Antibody Fv variants against the GST C-terminal domain of Takifugu rubripes valine--tRNA ligase

Target sequence: NAKQQSQVWQWLSFADNELTPVSCAVVFPLMGMTGLDKKIQQNSRVELMRVLKVLDQALEPRTFLVGESITLADMAVAMAVLLPFKYVLEPSDRNVLMNVTRWFTTCINQPEFLKVLGKISLCEKMVPV

Starting Fv, numbered sequentially along each chain: VH: QVQLVQSGAEVKKPGSSVKVSCKASGGSFLGAVVSWVRQAPGQGLEWMGSIFPFMDLANYAQKFQGRVTITADESTSTAYMELSSLRSEDTAVYYCARHDNFGFIHWGQGTLVTVSS VL: DIQMTQSPSSVSASVGDRVTITCRASQGVGKLLNWYQQKPGKAPKLLIYASSSLVSGVPSRFSGSGSGTDFTLTISSLQPEDFATYYCQQIYDGHTFGQGTKVEIK

Co-folded model of the target and the binder:
């Protein structure tokens, strides 16, 4: 319905404008895709955790972001946090982001995600910088 | 587990181009960096460039800038490396490798490209 | 590009020997330094990532250390299967390799 469509668009904007930029800023230097600056890396990690806490609070009462089933909102936001979950978020980080971790794990085990991404292993140890 | 399968060996003339493919099975390239590394006979490993397909972000070694193009086709989970203006010193085994969290754990079998007149 | 220089170019050693290989970067790379083993006709195998972290399944006789520009790979007690060529690789900016160090039977 119109309310759900509006919520989906809001989450797409969040993924594109809030989450993806900080995810890439943290992860790309660790992969040699961009240069590494320690100050910028530390600041980006702080911002990533701040944005993830916002997402975590939003997911507290929910299984999926909009309505009772998976939507484009879940797909877009899950893709925006994929790199952090693969390369940055150790078990201790995930323990303070319990709702987003539960939600992400649920999403990546859905047929839609398995078909495209295959099995995803979560980060156990971030590369020391 | 992820397996990388590369296209077969090629023989090319100087001045031509070669395009080597690298297909992933048991996974995809969407959340990974794919790199191309070559090794001339009896020589060391030489990084050519890398691509992060999800963001269409490529990074090329300065030596190959302008001659190499690295692309990916997400629908087929295949990465490509095209090297143009081939010379005899480009004779090498070309590897694709997937950067899996910490380094190049998954490597293709290698593709021999021989450049001769 | 960041230049990686390995030393020595080769080493002759016996089973049981301690082998040390060094790698120097032309600029600081933090701990973003990997070590690979390569045997003839095979693709390289990752041994150590992030300067000192051992890949699962790699024997504990392999160890790495260093940060910034100077890095070391150590094989504490050389085994017959360790005769190979070893490469360092920085992934700080690009993915450049050292020229390799061949470890061969004395």
């Amino acid at each position: 319905n119109a309310k759900q469509q509006s919520q989906v668009w809001q989450w797409l904007s969040f993924a594109d404008n809030e989450l993806t930029p900080v995810s890439c800023a943290v992860v790309f230097p660790l992969m040699g895709m961009t240069g590494l600056d320690k100050k910028i890396q530390q600041n980006s990690r702080v911002e990533l955790m701040r944005v993830l806490k916002v997402l975590d609070q939003a997911l507290e009462p929910r299984t999926f972001l909009v309505g009772e089933s998976i939507t484009l909102a879940d797909m877009a936001v899950a893709m925006a946090v994929l790199l952090p979950f693969k390369y940055v978020l150790e078990p201790s980080d995930r323990n303070v982001l319990m709702n987003v971790t539960r939600w992400f794990t649920t999403c990546i085990n859905q047929p839609e995600f398995l078909k495209v991404l295959g099995k995803i292993s979560l980060c156990e140890k971030m590369v020391p910088v | 587990q992820v397996q990388l399968v590369q296209s077969g060996a090629e023989v090319k003339k100087p001045g031509s181009s070669v395009k080597v493919s690298c297909k992933a099975s048991g996974g995809s390239f969407l959340g990974a960096v794919v790199s191309w590394v070559r090794q001339a006979p009896g020589q060391g490993l030489e990084w050519m460039g890398s691509i992060f397909p999800f963001m269409d972000l490529a990074n090329y070694a300065q030596k190959f800038q302008g001659r190499v193009t690295i692309t990916a086709d997400e629908s087929t989970s295949t990465a490509y490396m095209e090297l143009s203006s081939l010379r005899s010193e480009d004779t090498a085994v070309y590897y694709c490798a997937r950067h899996d969290n910490f380094g190049f754990i998954h490597w293709g079998q290698g593709t021999l490209v021989t450049v001769s007149s | 590009d960041i230049q990686m220089t390995q030393s020595p170019s080769s080493v002759s050693a016996s089973v049981g020997d301690r082998v040390t290989i060094t790698c120097r970067a032309s600029q600081g790379v933090g701990k973003l330094l990997n070590w690979y083993q390569q045997k003839p006709g095979k693709a390289p195998k990752l041994l150590i990532y992030a300067s000192s972290s051992l890949v699962s399944g790699v024997p504990s006789r392999f160890s790495g250390s260093g940060s910034g520009t100077d890095f070391t790979l150590t094989i504490s007690s050389l085994q017959p299967e360790d005769f190979a060529t070893y490469y360092c690789q920085q992934i700080y900016d690009g993915h450049t390799f050292g020229q390799g160090t061949k470890v061969e039977i004395k």

All structures and effects described here came from a prediction model, and no binding was measured.

The first variant combined VH p.Leu30Phe with VH p.Met55Phe, and predicted binding was essentially unchanged. In CDR-H1, VH Phe30 kept the leucine's contact with target Leu117 and also reached Met79 and Leu82. In CDR-H2, VH Phe55 still lay against target Cys24 and Phe28 but exchanged Thr20 for Leu83. The rings fitted this largely hydrophobic surface without a net benefit, and the starting design remained the running best.

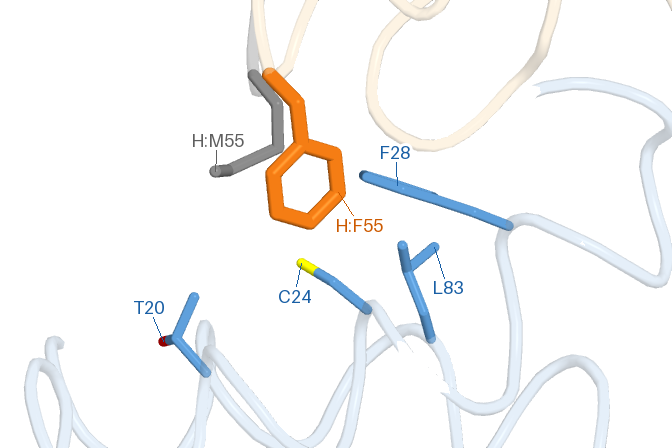
VH p.Met55Phe with target Thr20, Cys24, Phe28 and Leu83, showing the old side chain in gray, the new one in orange and the target in blue. Dashes in these pictures mark polar contacts in a single prediction; the text goes by what most predictions agree on, which may be fewer bonds.

With VH p.Ser50Asp and VL p.Ala50Gly, predicted affinity fell sharply. VH Ser50 had rested against target Met33, while VL Ala50 had only grazed target Val127 and Pro128. The variant could not be placed reliably on the target, so its contacts were unknown. A carboxylate beside a nonpolar methionine was one plausible cause. Neither mutation was kept.

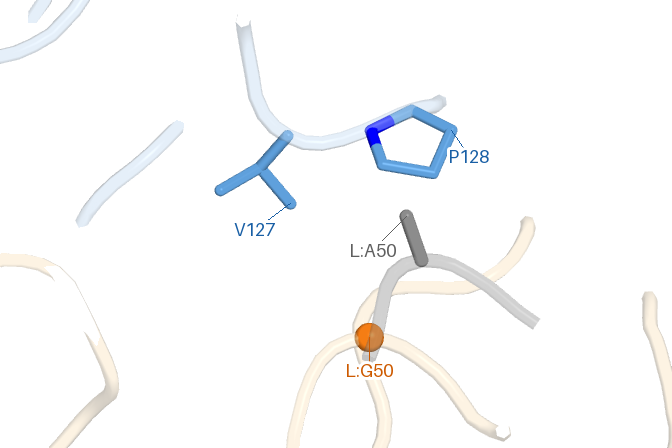
VL p.Ala50Gly with target Val127 and Pro128.

Pairing VH p.Ser50Asp with VL p.Ile91Asp made predicted binding much weaker. VL Ile91, in CDR-L3, had formed a backbone-to-backbone hydrogen bond with target Gly32, adjacent to the Met33 touched by VH Ser50. Again no dependable binding arrangement emerged. Acidic groups may have been costly to bury around this uncharged loop, and the pair was dropped.

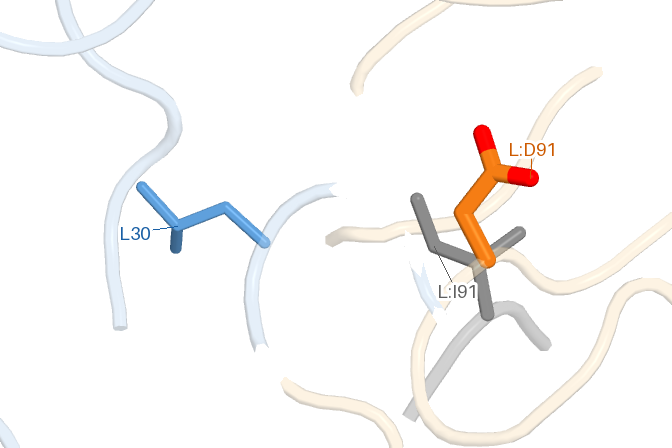
VL p.Ile91Asp with target Leu30.

A variant carrying VH p.Gly31Met and VL p.His95Phe ranked worse. VH Met31 added contacts with target Leu82, Leu83 and Lys86, but of the glycine's backbone hydrogen bonds to Lys86 and Tyr87, only the latter survived. VL Phe95 lay against target Met31 and Gly32, yet its ring could not replace the histidine's hydrogen bond to the Met31 backbone. VH Leu30 and Met55 also lost contacts. The added bulk apparently did not repay these losses, and the variant was set aside.

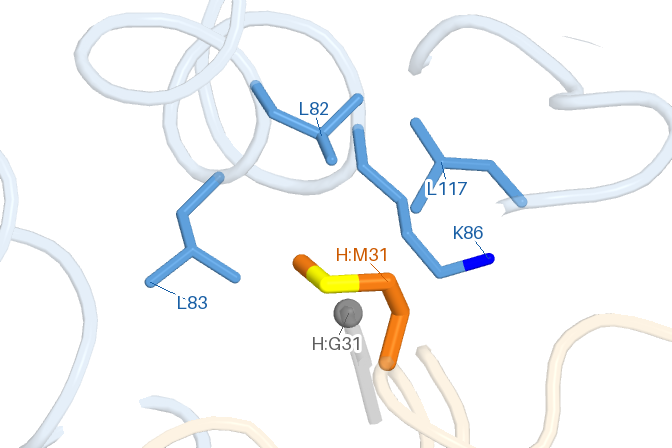
VH p.Gly31Met with target Leu82, Leu83, Lys86 and Leu117.

Predicted binding was reduced by VH p.Ser28Met together with VL p.His95Asp. VH Ser28 had hydrogen-bonded to the backbone of target Val116, whereas methionine found no lasting partner. VL Asp95 lost the bond to target Met31 and only brushed Gly35. The Fv also sat differently on the target, perhaps because these polar anchors were gone. The running best did not change.

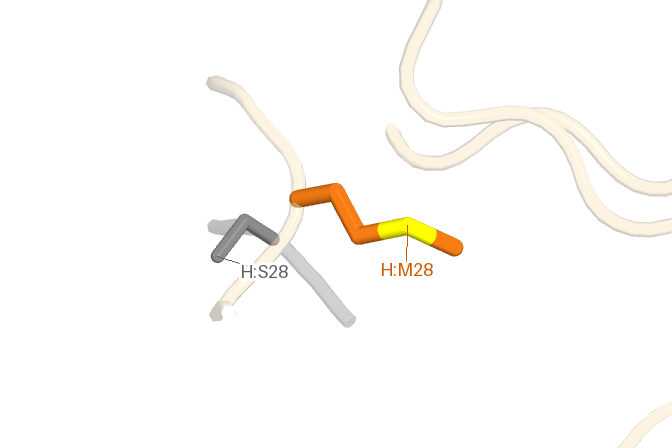
VH p.Ser28Met, with the old binder laid onto the new pose and no target residue near enough to draw.

On its own, VH p.Ser28Thr left predicted affinity about level. Threonine retained a hydroxyl and the hydrogen bond to the target Val116 backbone. Its extra methyl offered no evident advantage, so serine stayed.

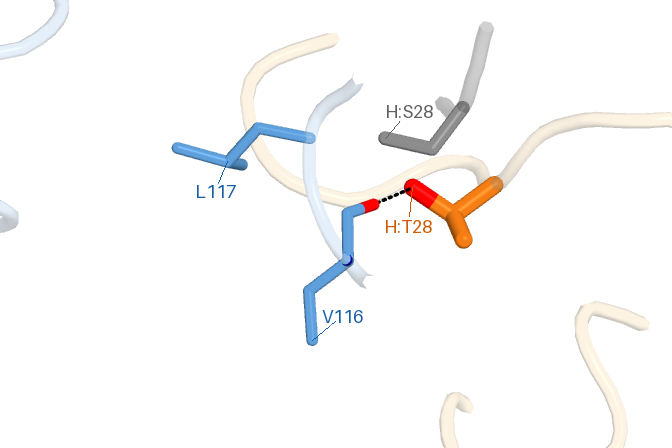
VH p.Ser28Thr with target Val116 and Leu117.

Predicted affinity rose with VH p.Val33Leu and VL p.Asp93Asn. VH Leu33 touched target Met31 and Met33, as valine had, and its longer side chain may have filled the space beside them more snugly. VL Asn93 removed a charge at the margin of the interface, near target Gly32. The backbone of VH Asp100 also gained a hydrogen bond to target Lys86. The mutations' separate contributions were unknown, and both entered the running best.

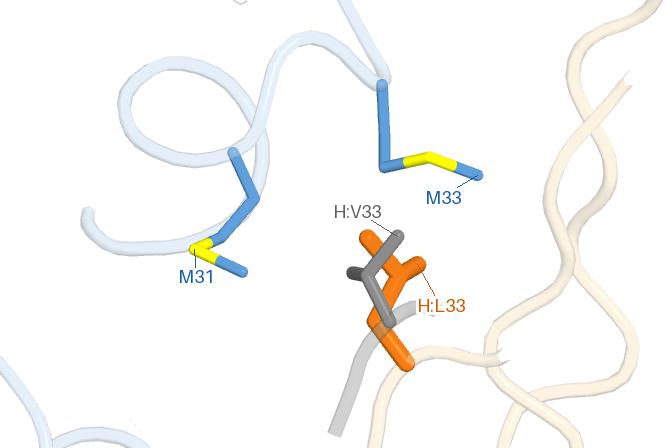
VH p.Val33Leu with target Met31 and Met33.

VH p.Phe52Leu ranked about the same as the running best. The CDR-H2 phenylalanine had spanned target Phe28, Met31 and Leu83, while leucine kept only Phe28. The contacts did not explain why this loss cost so little. Phenylalanine was retained.

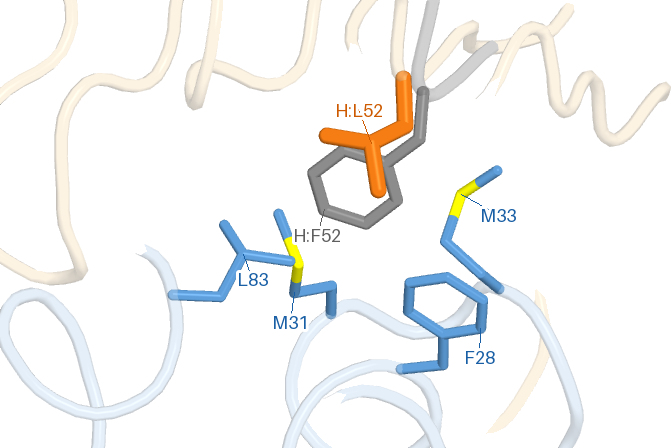
VH p.Phe52Leu with target Phe28, Met31, Met33 and Leu83.

For VH p.Leu30Val with VH p.Leu57Val, predicted binding was stronger. VH Val30 stayed against target Val116 and Leu117 but gave up Met79, and VH Val57 stayed against target Phe28 but gave up Met33. Compact side chains may have let the loops settle more comfortably, although the lost contacts could not themselves explain a gain. Both valines were carried forward.

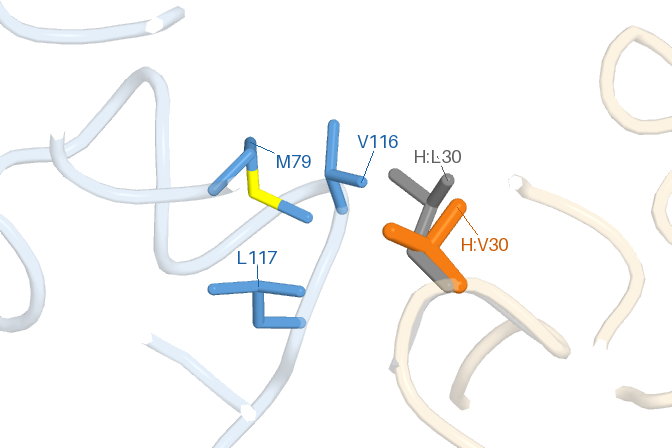
VH p.Leu30Val with target Met79, Val116 and Leu117.

The single mutation VH p.Asp100Val caused a large fall in predicted affinity. In the running best, this CDR-H3 residue had hydrogen-bonded through its backbone to target Lys86 and Tyr87, whereas valine made no persistent contact. Since the bonds came from the backbone, aspartate probably supported the loop's shape, and its charge may also have suited the nearby lysine. It stayed in place.

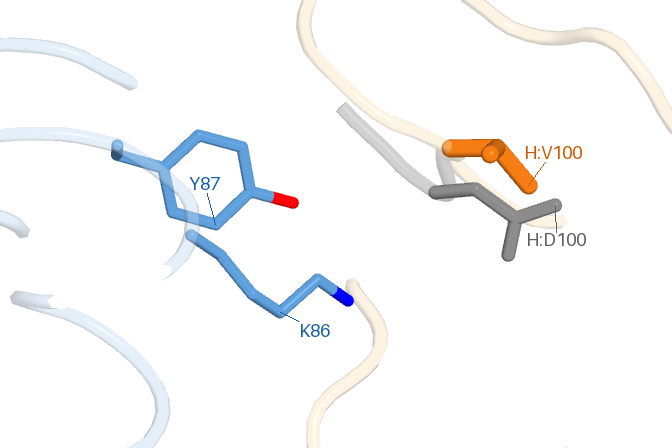
VH p.Asp100Val with target Lys86 and Tyr87.

Combining VH p.Ser50Asp with VH p.Ala58Ile gave a design that ranked far worse. Both original residues had lightly touched target Met33, and neither replacement held a contact. VH Val57 regained Met33, but VH Asn59 lost both that residue and its hydrogen bond to the target Gly32 backbone, and VH Phe102 lost target Met31. The pair was discarded. VH Asp50 had now accompanied large losses with different partners, making it the likely cause, though it was never tested alone.

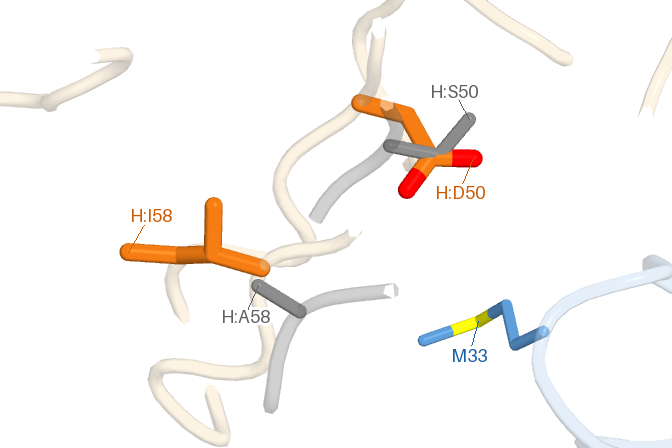
VH p.Ser50Asp and VH p.Ala58Ile with target Met33.

After VH p.Leu33Tyr, predicted binding was greatly reduced. Tyrosine kept the contacts with target Met31 and Met33 and even added a hydrogen bond to the Met31 backbone, so the contacts alone did not account for the drop. A site that accepted valine and leucine may have been too tight for a rigid, polar-tipped ring. Leucine remained.

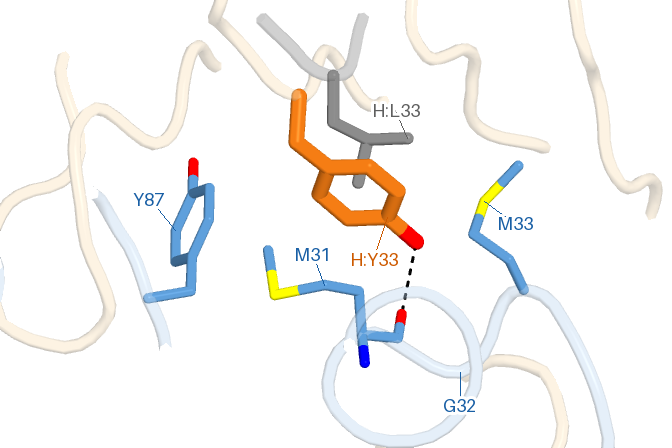
VH p.Leu33Tyr with target Met31, Gly32, Met33 and Tyr87.

VH p.Ile51Asp improved predicted binding. Both residues at this CDR-H2 position only skimmed target Met33, but the surroundings shifted. VH Phe52 gained target Tyr87, VH Val57 gained Met33 and VH His99 gained Met31, while VH Phe54 and Met55 lost target Met79 and Cys24, respectively. The benefit was therefore probably indirect, arising from a repositioned loop. This variant became the running best.

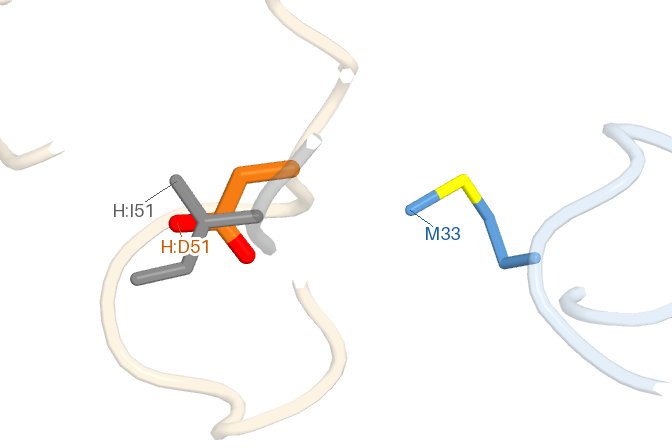
VH p.Ile51Asp with target Met33.

With VH p.Val30Ile and VL p.Tyr92Ala, predicted affinity fell. VH Ile30 touched target Val116 and Leu117 just as valine had. VL Tyr92 had both lain against target Leu36 and hydrogen-bonded to its backbone, whereas alanine made only glancing contacts along that loop. VL Leu32 picked up target Leu36, and VH Phe52 lost target Tyr87. Removing the tyrosine was the likelier cause, though it was not isolated, and neither mutation was adopted.

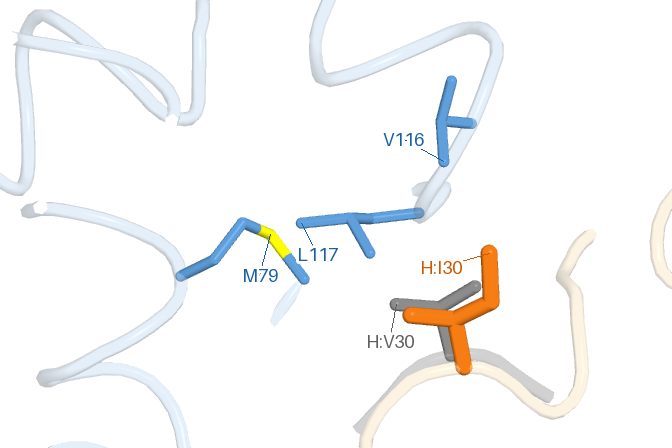
VH p.Val30Ile with target Met79, Val116 and Leu117.

The best design overall carried VH p.Leu30Val, p.Val33Leu, p.Ile51Asp and p.Leu57Val, plus VL p.Asp93Asn. It ranked far better than the start, and its interface was predicted with confidence.

Final Fv: VH: QVQLVQSGAEVKKPGSSVKVSCKASGGSFVGALVSWVRQAPGQGLEWMGSDFPFMDVANYAQKFQGRVTITADESTSTAYMELSSLRSEDTAVYYCARHDNFGFIHWGQGTLVTVSS VL: DIQMTQSPSSVSASVGDRVTITCRASQGVGKLLNWYQQKPGKAPKLLIYASSSLVSGVPSRFSGSGSGTDFTLTISSLQPEDFATYYCQQIYNGHTFGQGTKVEIK

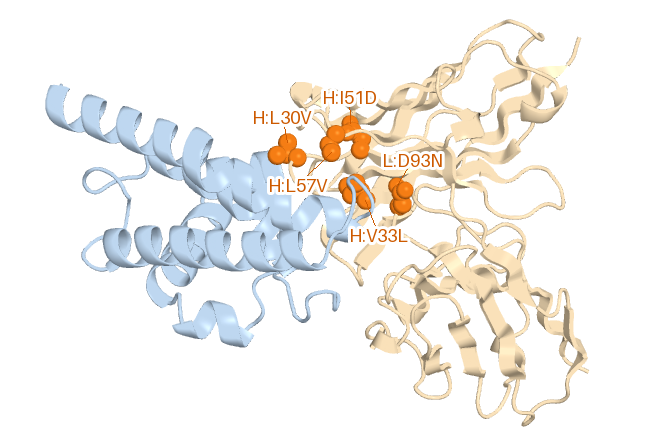
The final complex, with the target in pale blue, the binder in pale orange and side chains that differ from the start as orange spheres.

Overall, the predictions favored hydrophobic cover for target Phe28, Met31, Met33, Leu83 and Tyr87, supplied by VH Leu33, Phe52, Met55, Val57 and Phe102. A medium aliphatic side chain suited VH position 33, and leucine could stand in at 52. Valine sufficed at VH position 30 against target Val116 and Leu117, while VL Lys31 and Leu32 covered target Pro128 and Val127.

The favored designs also hydrogen-bonded to the target's backbone, using a small hydroxyl residue at VH position 28 for Val116, VH Asn59 and the CDR-L3 backbone for Gly32, VL His95 for Met31 and VL Tyr92 for Leu36. They kept VH Gly31 and Asp100 near target Lys86, and had aspartate at VH position 51 but serine at 50. The predictions argued against tyrosine at VH position 33, valine at VH position 100, combinations containing VH Asp50, and trading hydrogen bonds for extra bulk.